The binder covered a patch of β-strands and their bordering loops on a DUF6916 domain-containing protein from Actinomycetota. It was an 83-residue minibinder that met this surface with two helices and the loops beside them. All structures and effects on binding described here were computed from predicted complexes, and none was measured.

Target sequence: MDLATATAESFAPLVGEQLALRAPTGEAFDAVLVDVTQGPPGAGRDQFALLFVGGPTPPARQGVFEVAHPSLGRLEIFLVPLGPDGRGERYEAVFG

Starting binder sequence: QVEFEVALSEDGVNVRQTGPAGRLNVTLMLAAAFEALEAAAAEGESYEVLSSEEIRRMIEALRQRRFDSDGNPTLQIPARRLQ

In silico complex, binder last:
Amino acid sequence: MDLATATAESFAPLVGEQLALRAPTGEAFDAVLVDVTQGPPGAGRDQFALLFVGGPTPPARQGVFEVAHPSLGRLEIFLVPLGPDGRGERYEAVFG
Amino acid sequence: QVEFEVALSEDGVNVRQTGPAGRLNVTLMLAAAFEALEAAAAEGESYEVLSSEEIRRMIEALRQRRFDSDGNPTLQIPARRLQ
Repeated sequence: MDLATATAESFAPLVGEQLALRAPTGEAFDAVLVDVTQGPPGAGRDQFALLFVGGPTPPARQGVFEVAHPSLGRLEIFLVPLGPDGRGERYEAVFG
Repeated sequence: QVEFEVALSEDGVNVRQTGPAGRLNVTLMLAAAFEALEAAAAEGESYEVLSSEEIRRMIEALRQRRFDSDGNPTLQIPARRLQ
């Protein structure tokens, strides 16, 4: 997959599936892609965000994570930790 | 092929996306910026890096103002060089 051309539709089929993540420090863990949110209709169609839930506490710092899934291959995506909710630690990737 | 030009200064990191990309690539630009900051730290030039909250706020601002005068996507990350 080419991140430069990825869209929300590139990730939407994976909602609910587990992906392998590796933090910038090298720590590996699994997380679930729980949501793909798209920007406003029209000019915001290229904008979307991915929300992952999983991993240990305390969360890894923001930075470039390896994100892997059979459908995607192995990607390098900048993730930002958002803190936990009732599902666990959350990480966001913003595109667009 | 998409490429990134990265410049470090005393008050931040500037990233400019070049090549035949038709859209802003915020996640790739952030990755390029932080890789440059990590490389600088390995050479002894440490920077005070933005918190996750500040990074999210900056991303929102970039969605409003995305291009330089030549039409290339740009990202400016405020960061203060330590020492």

Variant L30A was predicted to behave as a compromised binder next to the starting design. L30, in the binder's first helix, had rested against the target's F78, and with alanine there the complex could not be modelled reliably. A lone methyl group probably left too little nonpolar surface to cover the aromatic ring.

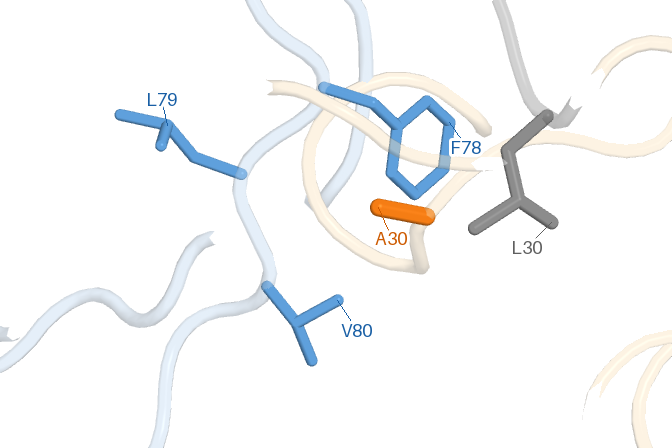
L30A overlaid on the earlier design's pose near target F78, L79 and V80, with the old side chain in gray, the new one in orange and target residues in blue. Each close-up shows one of several predicted models, with close polar atoms joined by dashes; the description keeps to bonds found in a majority of the models.

The F34L/E38S variant was expected to bind less tightly than the starting design. Further along the first helix, F34 had also leaned on target F78, while E38 formed a salt bridge with target R61. The variant's placement was uncertain. Less ring coverage, the missing charge or both could have been responsible.

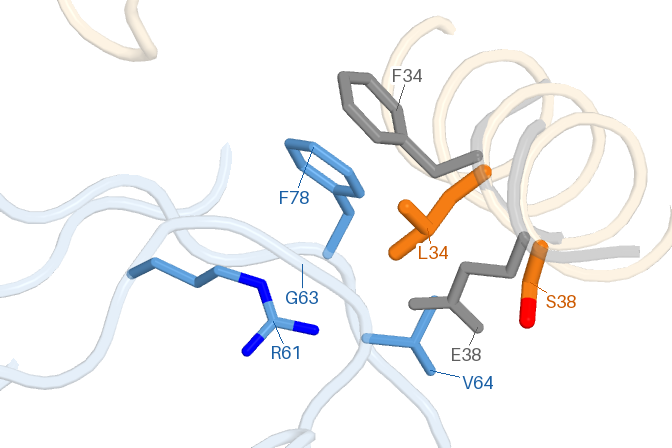
F34L and E38S overlaid on the earlier design's pose near target R61, G63, V64 and F78.

The paired mutations R23I and S51P reduced predicted affinity, and no dependable binding geometry emerged. Both lay in binder loops. R23 had made a hydrogen bond to the backbone of target A6, which an isoleucine side chain cannot do, whereas S51 had only grazed target Q62. Their separate effects could not be read from this variant.

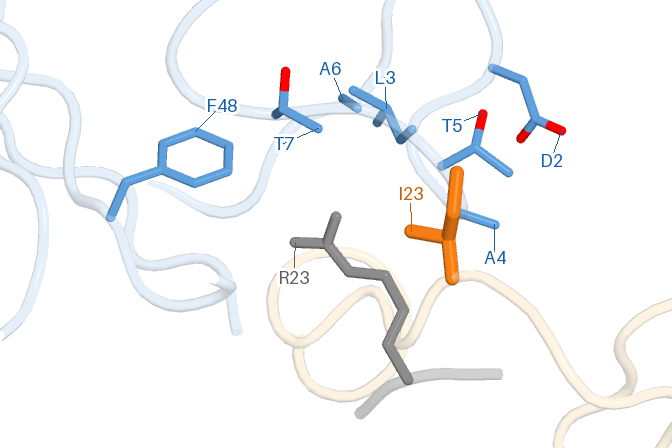
R23I overlaid on the earlier design's pose beside target residues D2 to T7 and F48.

Against the target, the T27N/F67R variant performed better in the prediction than the starting design, and it became the current lead. T27, in the first helix, had hydrogen-bonded to the backbones of target F78 and V94 and touched target F95. N27 bonded to both backbones too and lay against both phenylalanines. Its amide can donate and accept hydrogen bonds, which plausibly suited the exposed strand backbone. Binder V26 also gained contact with target V94 and F95, and binder E35 with target V64. Loop position 67 had no lasting target contact with either side chain, though F67R could still have contributed indirectly.

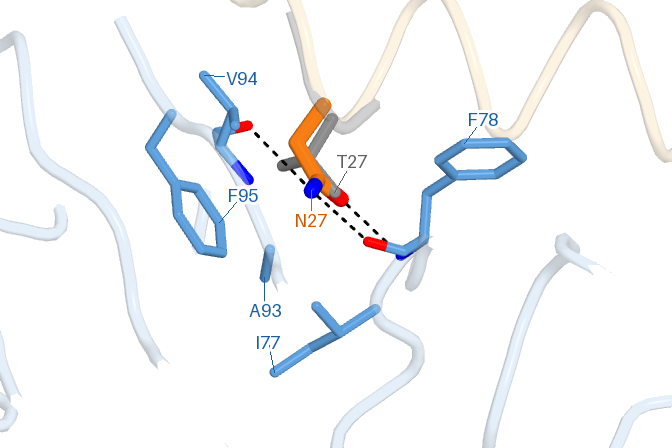
T27N among target I77, F78, A93, V94 and F95.

The binder was next changed by N27V and L28I. What followed for predicted binding was severe impairment, with no trustworthy placement on the target. Valine could not replace the side-chain hydrogen bonding of N27, and isoleucine altered the shape of a residue that had nestled against target L3 and A4. Both newcomers are also β-branched, which helices tend to disfavor, so either may have done the damage.

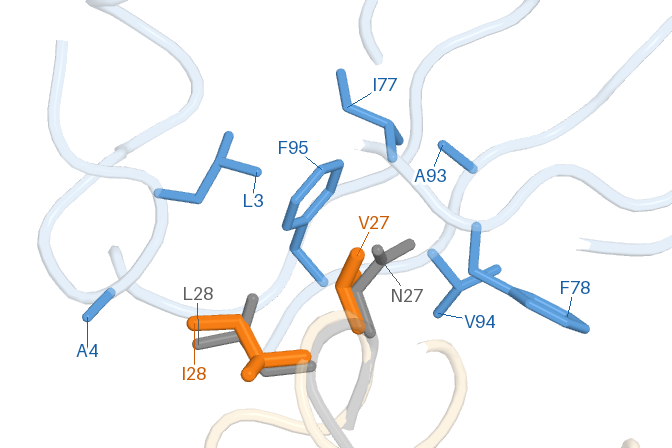
N27V and L28I overlaid on the earlier design's pose near target L3, A4, I77, F78 and A93 to F95.

S52P seemed to leave computed affinity where it was, and the lead was unchanged. At the start of the binder's second helix, S52 had touched target P81 and hydrogen-bonded to its backbone. Proline gave up that bond, kept the contact and also reached target Q62. Proline is often comfortable in a helix's first turn, and the trade may simply have been even.

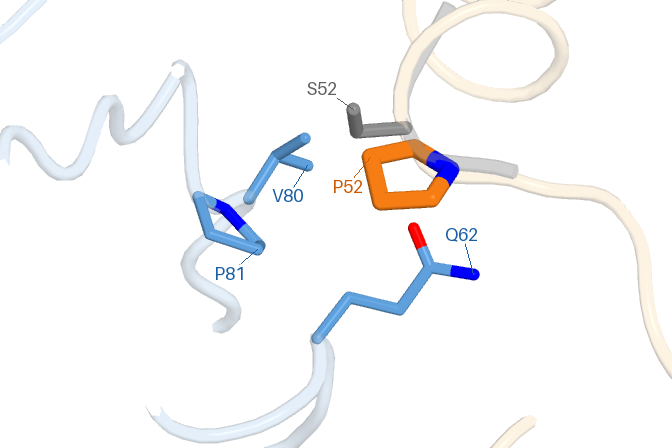
S52P beside target Q62, V80 and P81.

Variant I55M behaved as an improved binder in the model and was carried forward. I55, in the second helix, had lain against target Q62, and the longer, more flexible methionine touched both Q62 and target F78. Methionine sits well against aromatic rings, so the added reach was a likely source of the gain. Elsewhere, binder E38 regained its salt bridge with target R61, while binder E35 left target V64 and binder R63 lost a hydrogen bond to the backbone of target F95.

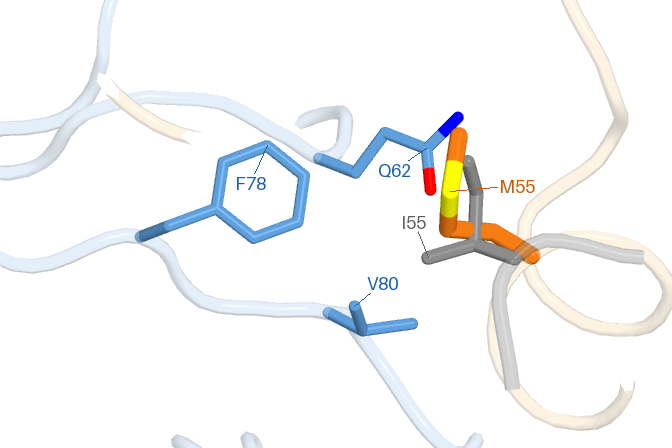
I55M beside target Q62, F78 and V80.

The N25D/A31I variant was expected to bind less tightly than the current lead. In the loop before the first helix, N25 had hydrogen-bonded to the backbone of target L3, and aspartate instead formed a salt bridge with target R45. Within the helix, A31 had just brushed target V64 and F78, whereas isoleucine pressed against both and against target I77. Meanwhile, binder R23 lost its contacts with target T5, A6 and D46. The disturbed loop may have cost more than the new contacts returned.

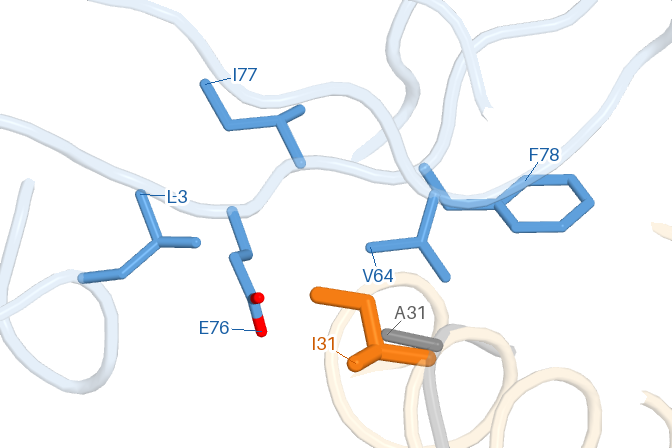
A31I among target L3, V64, E76, I77 and F78.

The L50P mutation enhanced predicted affinity and joined the lead. Position 50, in the loop before the second helix, made a backbone hydrogen bond to target Q62 with either residue. Proline may have stiffened the loop in a shape suited to that bond. Binder R63 gained hydrogen bonds to the backbones of target F48 and F95, while binder R23 lost its hold on target A4, T5 and A6, so the contacts alone gave no clear explanation.

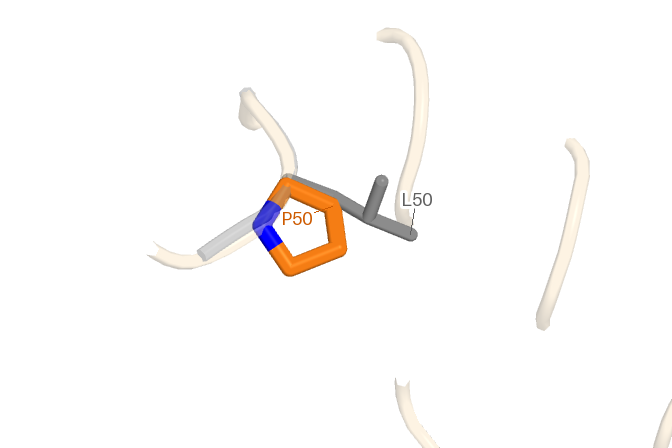
L50P, with no target residue near enough to be drawn.

The S52P/E60R variant was computed to perform better against the target than the current lead, and both mutations were kept. Position 52 touched target P81 before and after. In the second helix, E60 had made no persistent target contact, but arginine formed a salt bridge with target E92. This favorable charge pairing was the likelier cause, since S52P alone had been neutral on an earlier lead, but E60R was never tested by itself. Binder N25 lost its hydrogen bond to target L3, and binder R63 lost those to target F48 and F95.

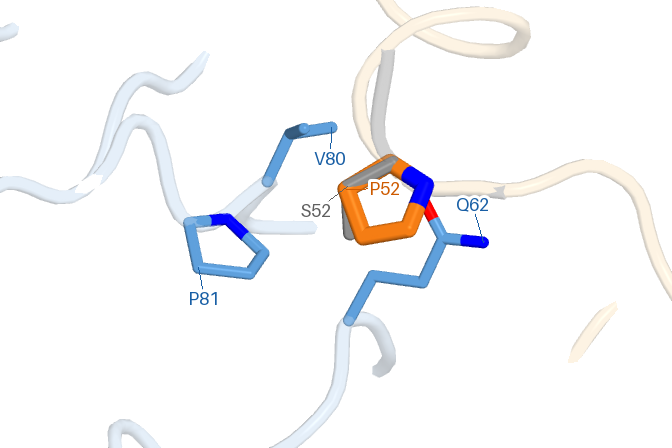
S52P with target Q62, V80 and P81.

The binder was again changed by N25D and A31I, now on the updated lead. The prediction was no net effect, and the pair was not adopted. I31 once more met target V64, I77 and F78, while binder F34 lost contact with target Q62. D25 lay against target F95, where N25 had only skimmed target L3 and G96. The hydrogen bond from N25 was already gone in this lead, which may explain why the pair cost less than before.

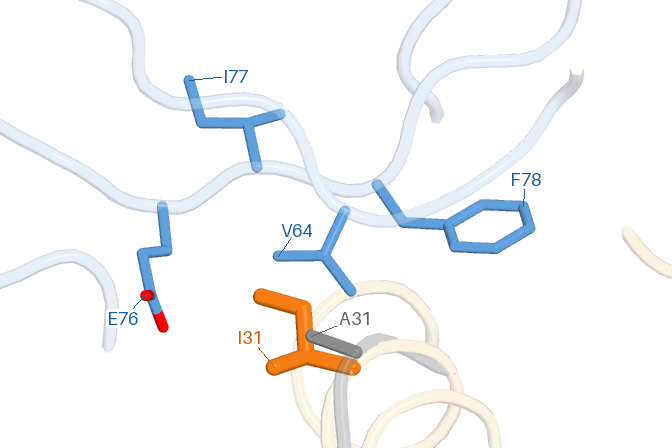
A31I, in the variant that also carried N25D, beside target V64, E76, I77 and F78.

A31I alone appeared to leave modelled affinity unchanged and was also left out. Isoleucine again turned a glancing contact into a close fit against target V64, I77 and F78, and binder F34 again parted from target Q62. The site evidently had room for a larger hydrophobic residue, but the gain may have been offset one helical turn away.

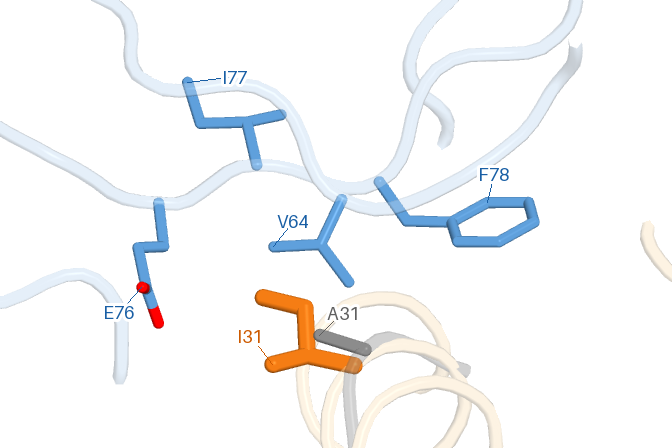
A31I on its own beside target V64, E76, I77 and F78.

Variant L28G/R60A behaved as a compromised binder in the prediction. Glycine gave up the leucine's contact with target L3 and A4, and alanine gave up the salt bridge to target E92. Binder V26 also lost its contact with target F95 and its backbone hydrogen bond with target G96, although binder R63 bonded to the F95 backbone again. Glycine may have loosened the start of the first helix, but the loss could not be assigned to either mutation.

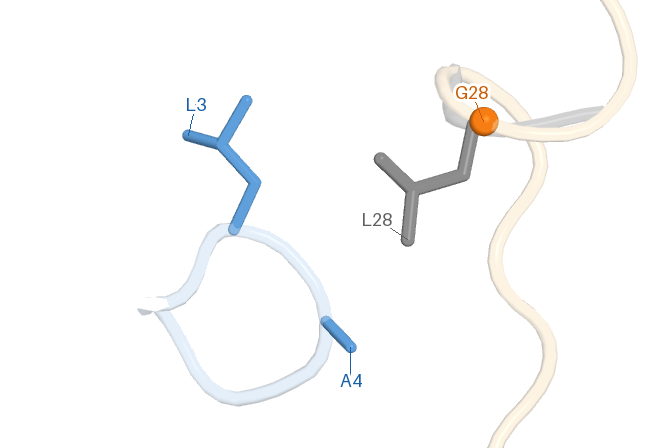
L28G opposite target L3 and A4.

The S51P variant was expected to bind as well as the current lead, which stayed as it was. Serine and proline alike made only marginal contact with target Q62 from this loop position. That tolerance hinted that R23I had been the costly half of the earlier R23I/S51P pair, although the lead had changed since then and had itself improved while shedding R23 contacts.

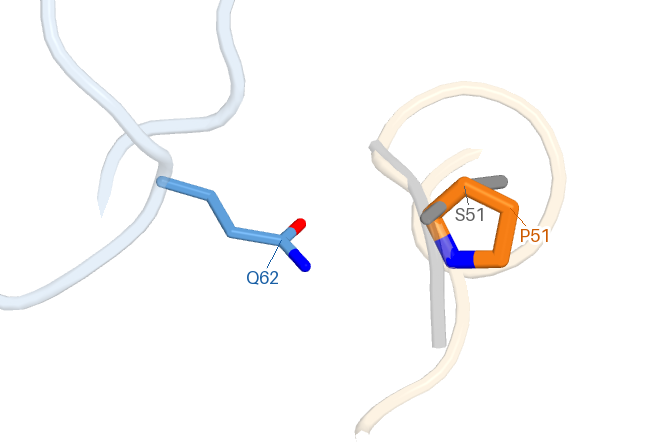
S51P near target Q62.

The V49F mutation sharply reduced predicted affinity. Both valine and phenylalanine scarcely reached target Q62, so the contacts did not account for the result. One possibility was that valine helped to set the shape of the binder loop carrying P50, and that a bulky ring disturbed it.

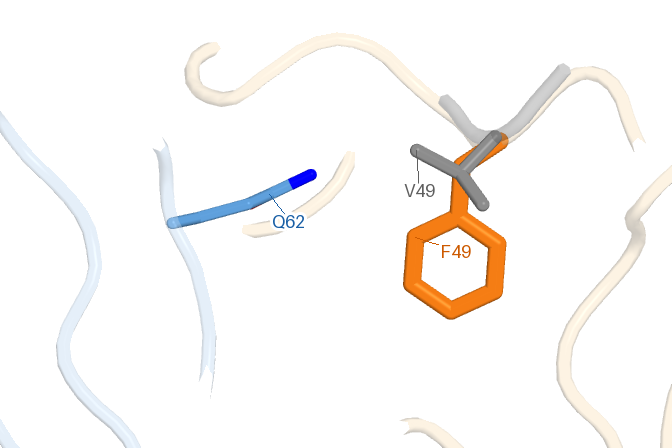
V49F near target Q62.

Against the target, the F34Q/V49N variant performed far worse in the model than the current lead. F34 had lain against target Q62 and F78. Glutamine still touched F78 and shifted toward target G63 and V64, putting a polar amide in largely nonpolar surroundings. N49, like valine, stayed at the fringe of target Q62. Binder V26 lost contact with target F95, while binder R63 gained a bond to that residue's backbone. Losing the aromatic ring was a plausible cause, but position 49 had already proved sensitive without any visible change in contacts.

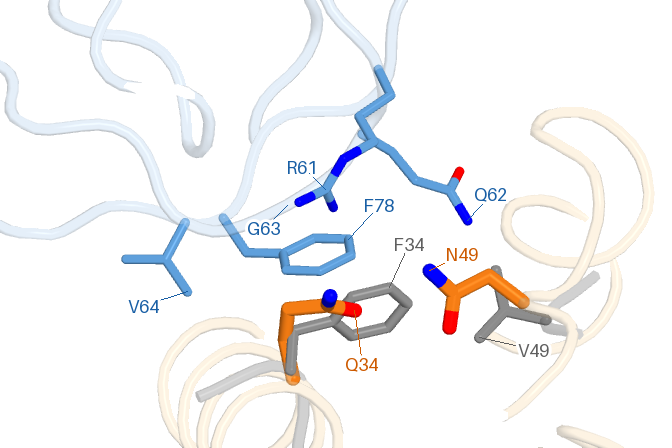
F34Q and V49N near target R61, Q62, G63, V64 and F78.

The binder was changed by A21P, with no net effect on computed binding, and the lead was retained. Neither residue at this loop position stayed in contact with the target, and the loop apparently accepted proline's restricted backbone.

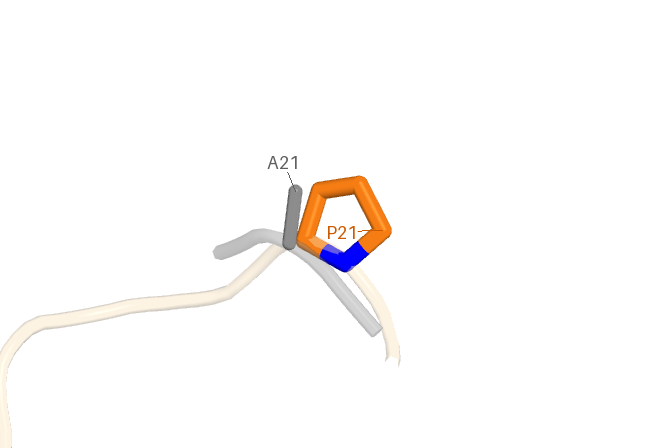
A21P, with no target residue within drawing distance.

L30D and I59A together appeared to leave predicted affinity far lower, and the binder could not be placed with any certainty. L30 had covered target F78 from the first helix, while I59 had touched target F78 and V94 from the second. One mutation put a charge against the ring and the other removed nonpolar bulk. Their shares were unresolved, but as with L30A, the result suggested that this patch needed hydrophobic cover.

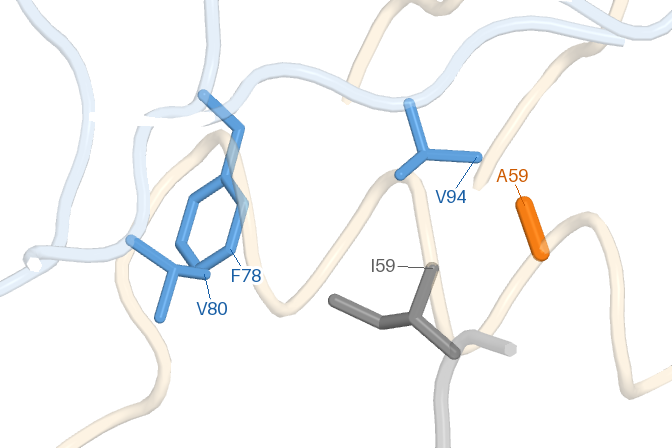
I59A overlaid on the earlier design's pose near target F78, V80 and V94.

Variant E35H/V49H was modelled as a compromised binder and was not kept. E35, in the first helix, had sat near the like-charged target E76. Histidine hydrogen-bonded to E76 and touched target V64, which looked like a better local match. H49 only brushed target R61 and Q62. Binder R23 gained contact with target T5, but binder V26 lost its contacts with target F95 and G96. Every variant replacing V49 had fared worse, so V49H may have masked a benefit from E35H, which was not tested alone.

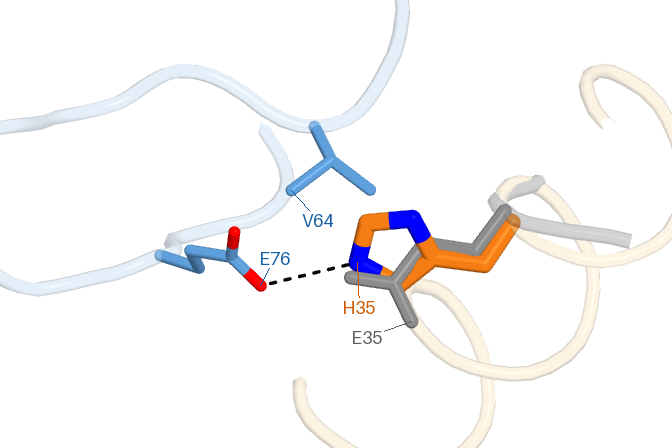
E35H beside target V64 and E76.

The best design overall carried T27N, L50P, S52P, I55M, E60R and F67R. It was predicted to bind far better than the starting design, and its interface was modelled with confidence.

Final binder sequence: QVEFEVALSEDGVNVRQTGPAGRLNVNLMLAAAFEALEAAAAEGESYEVPSPEEMRRMIRALRQRRRDSDGNPTLQIPARRLQ

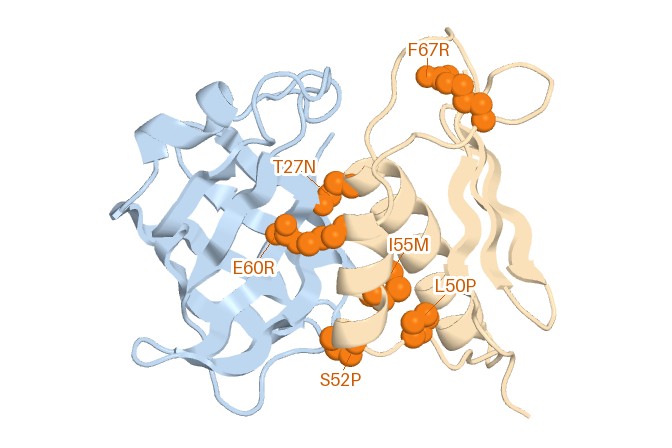
The final complex, with the target in pale blue, the binder in pale orange and side chains that differ from the start as orange spheres.

Taken together, the predictions favored a binder that surrounded target F78 with sizeable nonpolar side chains: L30 and F34 from the first helix, M55 and I59 from the second. Beside this cluster they favored a polar residue at binder position 27, with asparagine bonding to the backbones of target F78 and V94. Binder V26 covered target V94 and F95, and binder L28 covered target L3 and A4. Around the rim, the best design matched charges, with binder E38 facing target R61 and binder R56 and R60 facing target E92. It also had proline at binder position 50, whose backbone bonded to target Q62, and tolerated another at position 52 against target P81.

The predictions argued against shrinking the residues around target F78 or making them polar, against the variants that replaced binder N27 or L28, and against replacing binder V49 despite its minimal target contact. Extra bulk at binder position 31 and prolines at positions 21 and 51 brought no computed benefit. Whether relieving the like charges of binder E35 and target E76 would help remained open.